A protein surface rich in arginine and lysine poses a problem of compensation: a binder must replace the water it strips from those charges while also fitting the nonpolar side chains among them. Here the surface belongs to a LytR/AlgR family response regulator transcription factor from Emticicia, and the binder is an antibody Fv.

The target sequence is: MTQINLNFKTSILPNEMMYFVAGINYTIIYYKNRTEIICVPLKKIEEKLQSYPFCRIHKSYLVNVNYMSDRKTRYLIEMTDNSILTISRRKTSAFKKFLKKNASVKALTKKRVINADYPAPESK

The starting design is: VH: EVKLEESGGGLVQPGGSMKLSCAASGFTPSDVFMDWVRQSPEKGLEWVAEIGDDVSDGAIHYAESVKGRFTVSRDDSKSSVYLQMNSLRAEDTGIYYCSGDDFDYWGQGTLVTVSA VL: QVVLTQSPGIMSASPGEKVTITCSASSSVLEMYWFQQKPGTSPKLWIYSTSDLESGVPARFRGSGSGTSYSLTISRMEAEDAATYYCQQPYYYPVTFGGGTKLEIK

All structures and binding changes described here are computed, not measured in the laboratory. Numbering runs sequentially along each chain, and residues without a heavy-chain or light-chain label belong to the target.

At the start, heavy-chain Asp35, Glu50 and Asp102 form salt bridges with target Arg74. Light-chain CDR-L3 lies against target Thr73, Tyr75, Leu76 and the stretch from Asp117 to Pro121. Each trial modifies the current lead, the best design so far.

When heavy-chain Asp53Tyr and light-chain Ser27Asp/Tyr48Phe/Tyr91Leu are introduced in the first trial, the predicted complex is weaker. Heavy-chain Tyr53 gains a hydrogen bond to the Thr92 backbone, but neighboring heavy-chain Asp54 loses its salt bridges to Lys96 and Lys100. The light chain gives up hydrogen bonds to Pro121 and Arg90, along with packing against Thr86. These losses plausibly outweigh the gain.

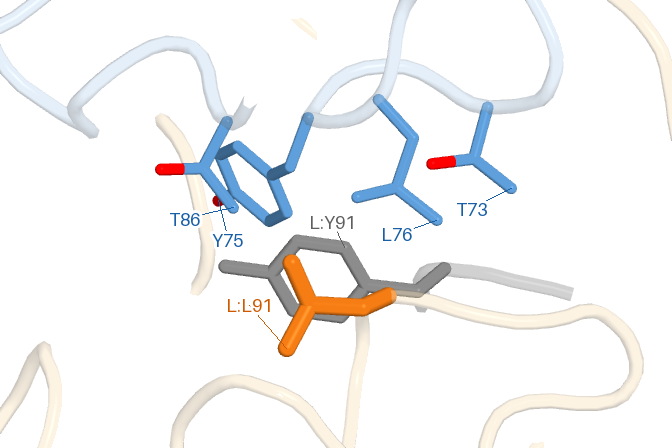
Light-chain Tyr91Leu is shown with the old side chain in gray, the new one in orange, and target Thr73, Tyr75, Leu76 and Thr86 in blue. Each close-up shows one of several predicted models, with close polar atoms joined by dashes; some don't hold up in repeat predictions, and the text doesn't count them.

Benchmarked against the current lead, the variant with heavy-chain Asp35Glu and light-chain Tyr93Asn ranks far lower for predicted binding. The first mutation lengthens an acid paired with Arg74, and the second removes a ring resting on Thr73 and Asp117. Either could be costly, but the variant has no reliable modelled placement from which to judge.

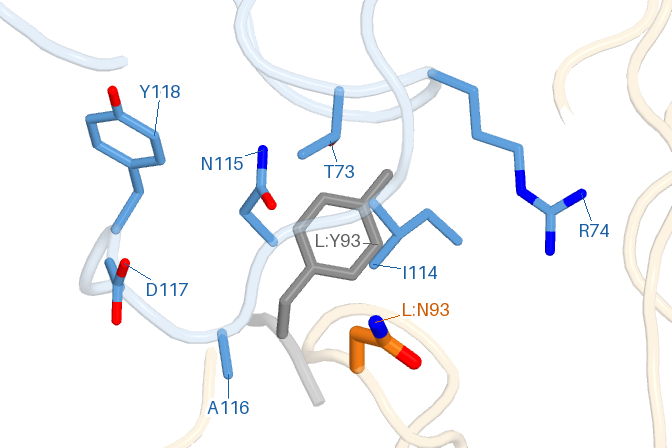
Light-chain Tyr93Asn is shown near target Thr73, Asp117 and Tyr118.

The binder is next modified through heavy-chain Ser56Asp and light-chain Val95Ile, and its predicted affinity rises. The new side chains only graze Arg71 and Arg74, respectively, so direct contacts explain little. Elsewhere, heavy-chain His61 and Asp102 gain hydrogen bonds to Asp117 and Arg89, while the light chain loses polar links to Arg89 and Arg90. The benefit may be indirect, and both mutations are carried forward.

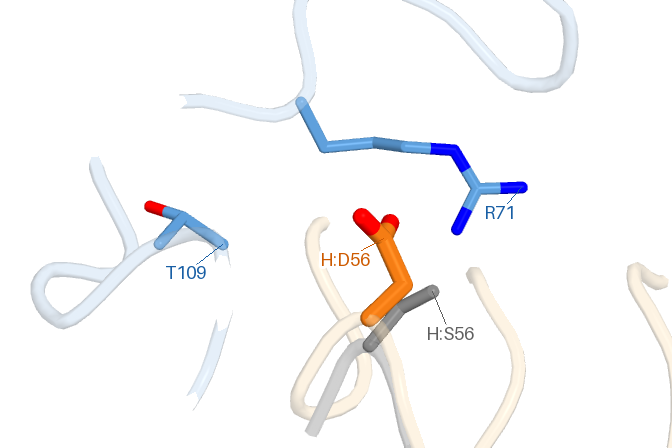
Heavy-chain Ser56Asp is shown beside target Arg71 and Thr109.

When heavy-chain Glu50Lys/Asp104Lys and light-chain Asp52Ser/Ile95Leu are introduced, the predicted complex is far weaker. Lysines replace acids that face Arg74 and Arg89, and the light chain loses the carboxylate paired with Arg90. Charge repulsion is a reasonable inference, although the new arrangement is uncertain and no mutation is tested alone.

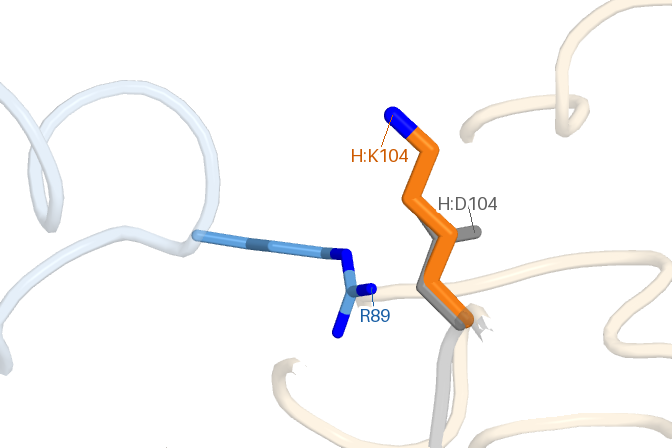
Heavy-chain Asp104Lys is shown near target Arg89, with the variant laid onto the earlier design's pose.

Compared with the current lead, the light-chain Pro90Thr variant ranks far lower for predicted binding. This CDR-L3 proline rests against Tyr75. Because a proline ring also restricts the backbone, replacing it may disturb both the contact and the loop's shape, though no dependable structure emerges to confirm this.

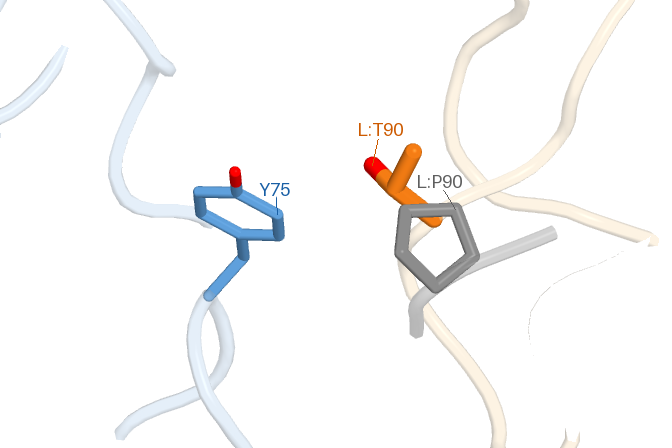
Light-chain Pro90Thr is shown beside target Tyr75.

With light-chain Tyr93His as the modification, predicted affinity rises. Histidine keeps the packing against Thr73 and Asp117 and the backbone-to-backbone hydrogen bond with Tyr118. It trades packing against Tyr118 for a further hydrogen bond to that residue's backbone, suggesting that a compact polar ring suits this spot. Light-chain Tyr48 also recovers its hydrogen bond to Arg90. The mutation joins the current lead.

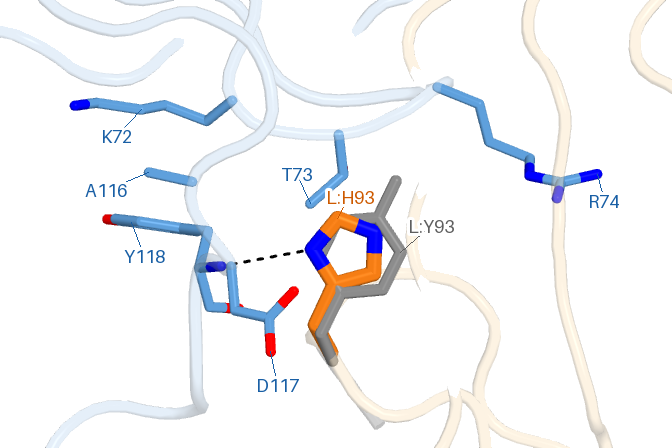
Light-chain Tyr93His is shown with target Thr73, Asp117 and Tyr118.

When heavy-chain Asp31Trp and light-chain Tyr92Val are introduced, the predicted complex is much weaker. The aspartate in CDR-H1 normally pairs with Lys100, while the tyrosine spreads across Leu76 and Tyr118 through Pro121. A charge and a broad packing surface disappear together, and the variant cannot be placed reliably enough to separate their effects.

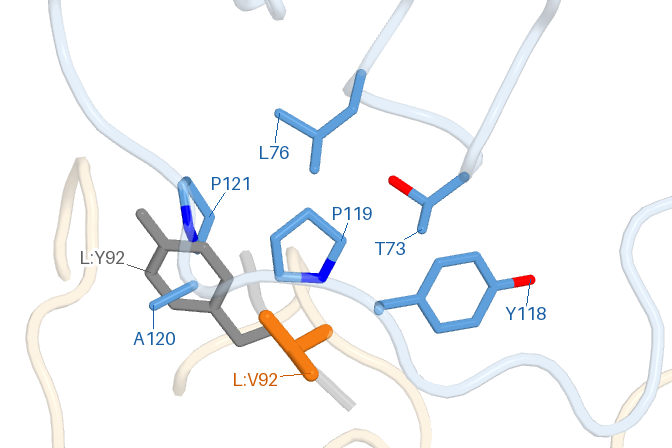
Light-chain Tyr92Val is shown with target Leu76 and Tyr118 through Pro121.

Benchmarked against the current lead, light-chain Tyr92Val alone ranks far lower for predicted binding. Valine makes no lasting target contact, and adjacent light-chain His93 loses its packing against Asp117 and its backbone-to-backbone bond with Tyr118. This mutation is therefore sufficient for a large loss, probably because valine cannot span the surface that the aromatic ring covers.

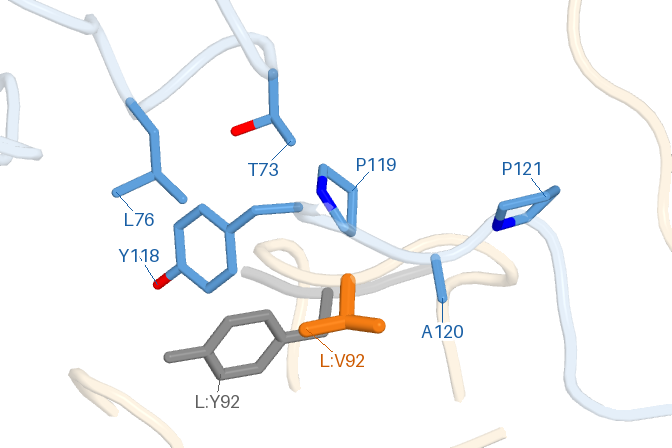
Light-chain Tyr92Val is shown among target Thr73, Leu76, Tyr118, Pro119, Ala120 and Pro121.

The binder is then modified through light-chain Pro90Tyr, and its predicted affinity falls sharply. The proline that meets Tyr75 is gone, and the binding geometry is again unresolved. Since a large aromatic residue fares badly just as small threonine does, proline's particular shape seems to matter more than size alone.

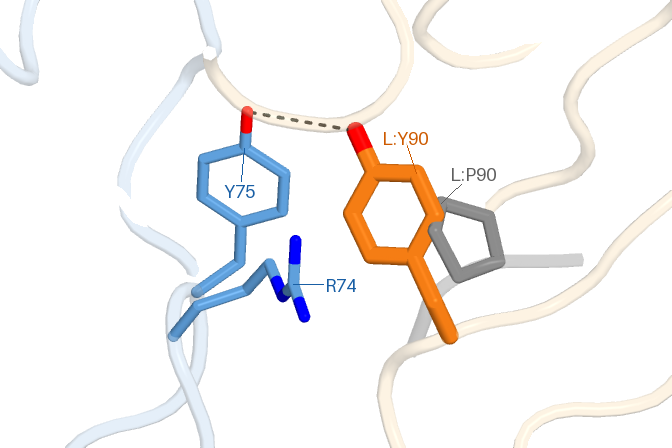
Light-chain Pro90Tyr is shown beside target Arg74 and Tyr75.

When heavy-chain Asp102Tyr and light-chain Tyr33Ile/Asp52Trp/Pro90Phe are introduced, the predicted complex is far weaker. These mutations remove acids paired with Arg74 and Arg90, a hydroxyl bonded to Tyr75, and the proline beside that same ring. No trustworthy placement results. The earlier proline substitutions suggest that this last change might suffice, but the others may contribute.

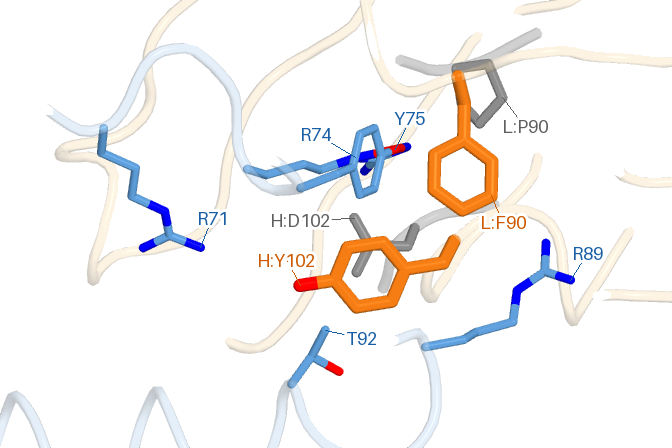
Heavy-chain Asp102Tyr and light-chain Pro90Phe are shown with target Arg74, Tyr75 and Arg89.

Set against the current lead, the variant with heavy-chain Asp104Tyr and light-chain Ile95Trp ranks far lower for predicted binding. The new rings press against Arg89 and Arg74, which their predecessors only brush. However, the binder shifts, and the heavy chain loses its Asp31 salt bridge to target Lys100 as well as packing against Arg71 and Leu99. Added bulk appears to buy local contact at the expense of overall fit.

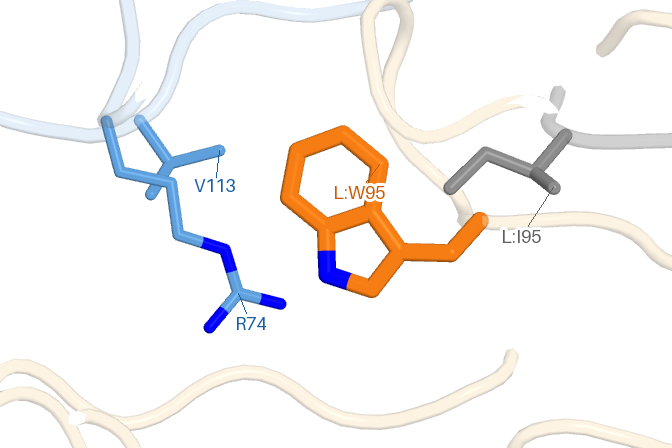
Light-chain Ile95Trp is shown near target Arg74 and Val113.

With heavy-chain Asp56Phe/Asp102Gly and light-chain Tyr91Leu/His93Tyr as the modifications, predicted affinity falls steeply. The phenylalanine settles against Arg71, but glycine in CDR-H3 forfeits the salt bridge to Arg74, the packing against Tyr75 and the backbone bond to Arg89. The leucine exchanges Tyr75 contact for Leu76, and the restored tyrosine lacks histidine's extra bond to Tyr118. Several of these losses probably add together.

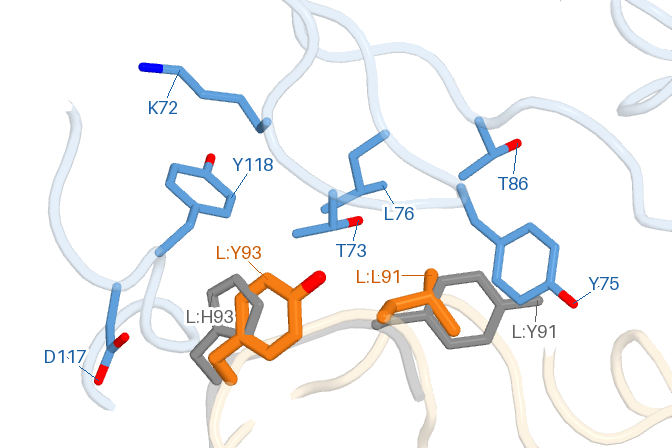
Light-chain Tyr91Leu/His93Tyr is shown with target Thr73, Tyr75, Leu76, Asp117 and Tyr118.

When heavy-chain Asp57Pro is introduced, the predicted complex is about as tight as before. Neither residue at this CDR-H2 position engages the target consistently. Heavy-chain Asp56 gains a salt bridge to Arg71 while heavy-chain Phe33 loses contact with it, changes that may offset each other. The mutation is not retained.

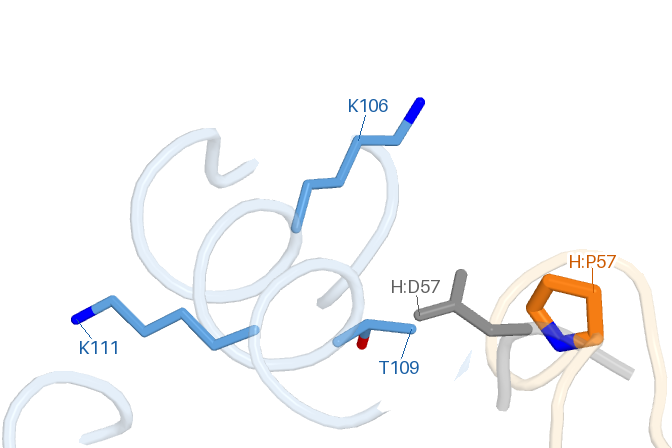
Heavy-chain Asp57Pro is shown with target Lys106, Thr109 and Lys111.

Benchmarked against the current lead, the light-chain Pro90Val/His93Tyr variant ranks far lower for predicted binding. Valine still touches Tyr75, but light-chain Tyr92 loses Leu76 and light-chain Tyr33 loses Arg89. Histidine's extra bond to Tyr118 also disappears. The pattern fits a role for proline in positioning its neighbors, although the two mutations cannot be separated here.

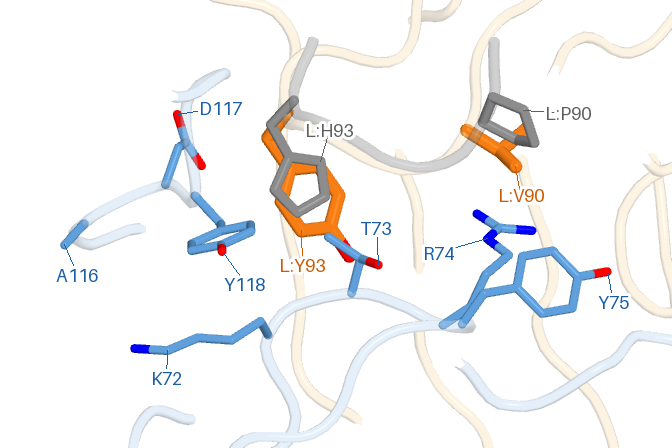
Light-chain Pro90Val/His93Tyr is shown with target Thr73, Tyr75, Asp117 and Tyr118.

The binder is modified through heavy-chain Asp56Asn/Asp102Ser, and its predicted affinity falls greatly. Serine preserves packing against Tyr75 but loses the Arg74 salt bridge and the backbone bond to Arg89, while asparagine merely skims Lys72 and Thr73. Contacts with Arg71, Leu99 and Lys100 are lost elsewhere. Removing negative charge from this basic site is a likely cause, though neither mutation is isolated.

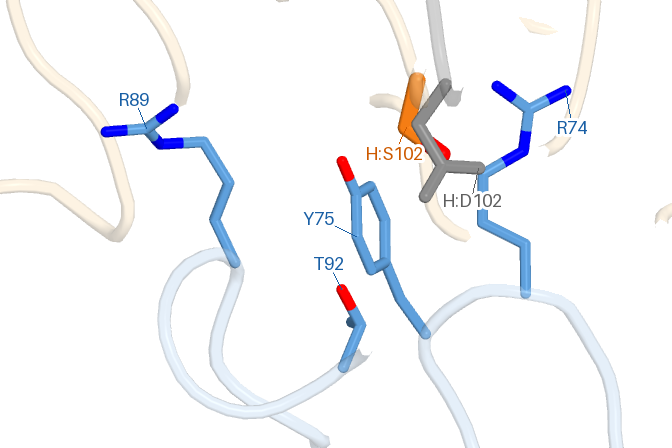
Heavy-chain Asp102Ser is shown with target Arg74, Tyr75, Arg89 and Thr92.

When light-chain Ser49Glu/Asp52Asn/Glu54Pro/Tyr91Phe is introduced, the predicted complex is tighter. Where serine in CDR-L2 scarcely reaches Arg89, the longer glutamate lies against Ser88 and Arg89 and hydrogen-bonds to the Arg89 backbone. Heavy-chain Asp101 also gains a backbone bond to that arginine. The phenylalanine keeps the Thr73 and Tyr75 contacts and adds nonpolar packing against Leu76. Together these gains seem to outweigh the Arg90 salt bridge that the asparagine gives up, while the new proline makes no persistent contact. All four mutations are kept.

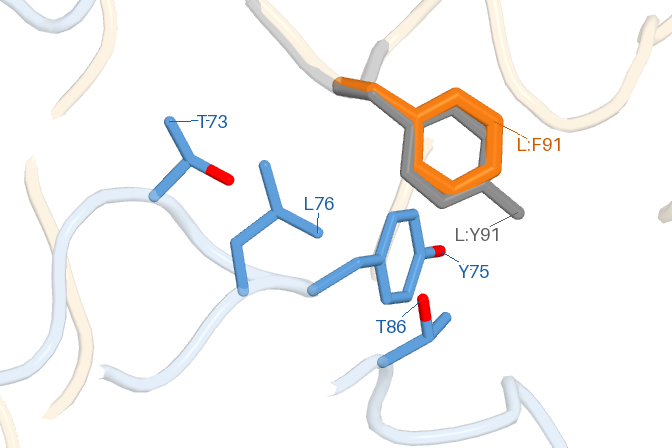
Light-chain Tyr91Phe is shown with target Thr73, Tyr75, Leu76 and Thr86.

This variant is the best overall, with a confidently modelled interface and far better predicted binding than the start. It carries heavy-chain Ser56Asp and light-chain Ser49Glu/Asp52Asn/Glu54Pro/Tyr91Phe/Tyr93His/Val95Ile.

Its sequence is: VH: EVKLEESGGGLVQPGGSMKLSCAASGFTPSDVFMDWVRQSPEKGLEWVAEIGDDVDDGAIHYAESVKGRFTVSRDDSKSSVYLQMNSLRAEDTGIYYCSGDDFDYWGQGTLVTVSA VL: QVVLTQSPGIMSASPGEKVTITCSASSSVLEMYWFQQKPGTSPKLWIYETSNLPSGVPARFRGSGSGTSYSLTISRMEAEDAATYYCQQPFYHPITFGGGTKLEIK

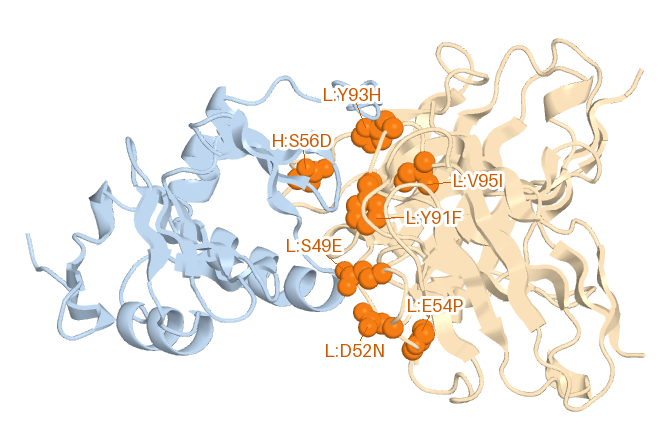
The whole final complex is shown with the target in pale blue, the binder in pale orange, and side chains that differ from the start as orange spheres.

The predictions favor a binder that meets this target's positive charges with acids and its nonpolar patches with well-fitted rings. Heavy-chain Asp35, Glu50 and Asp102 supply carboxylates around target Arg74, with heavy-chain Phe33 and Phe103 packed alongside. Farther out, heavy-chain Asp54 and Asp56 pair with target Lys100 and Arg112 in the final model. Light-chain Tyr33, Tyr48 and Glu49 combine packing with hydrogen bonds around target Tyr75, Arg89 and Arg90.

In light-chain CDR-L3, the favored pattern is proline at 90, an aromatic ring at 91, tyrosine at 92 and a hydrogen-bonding histidine at 93, with single mutations supporting all but position 91. The predictions argue against replacing that proline or shrinking that tyrosine to valine. Less directly, the combined mutations warn against removing or reversing the charges around target Arg74, and against crowding bulky rings into heavy-chain position 104 and light-chain position 95.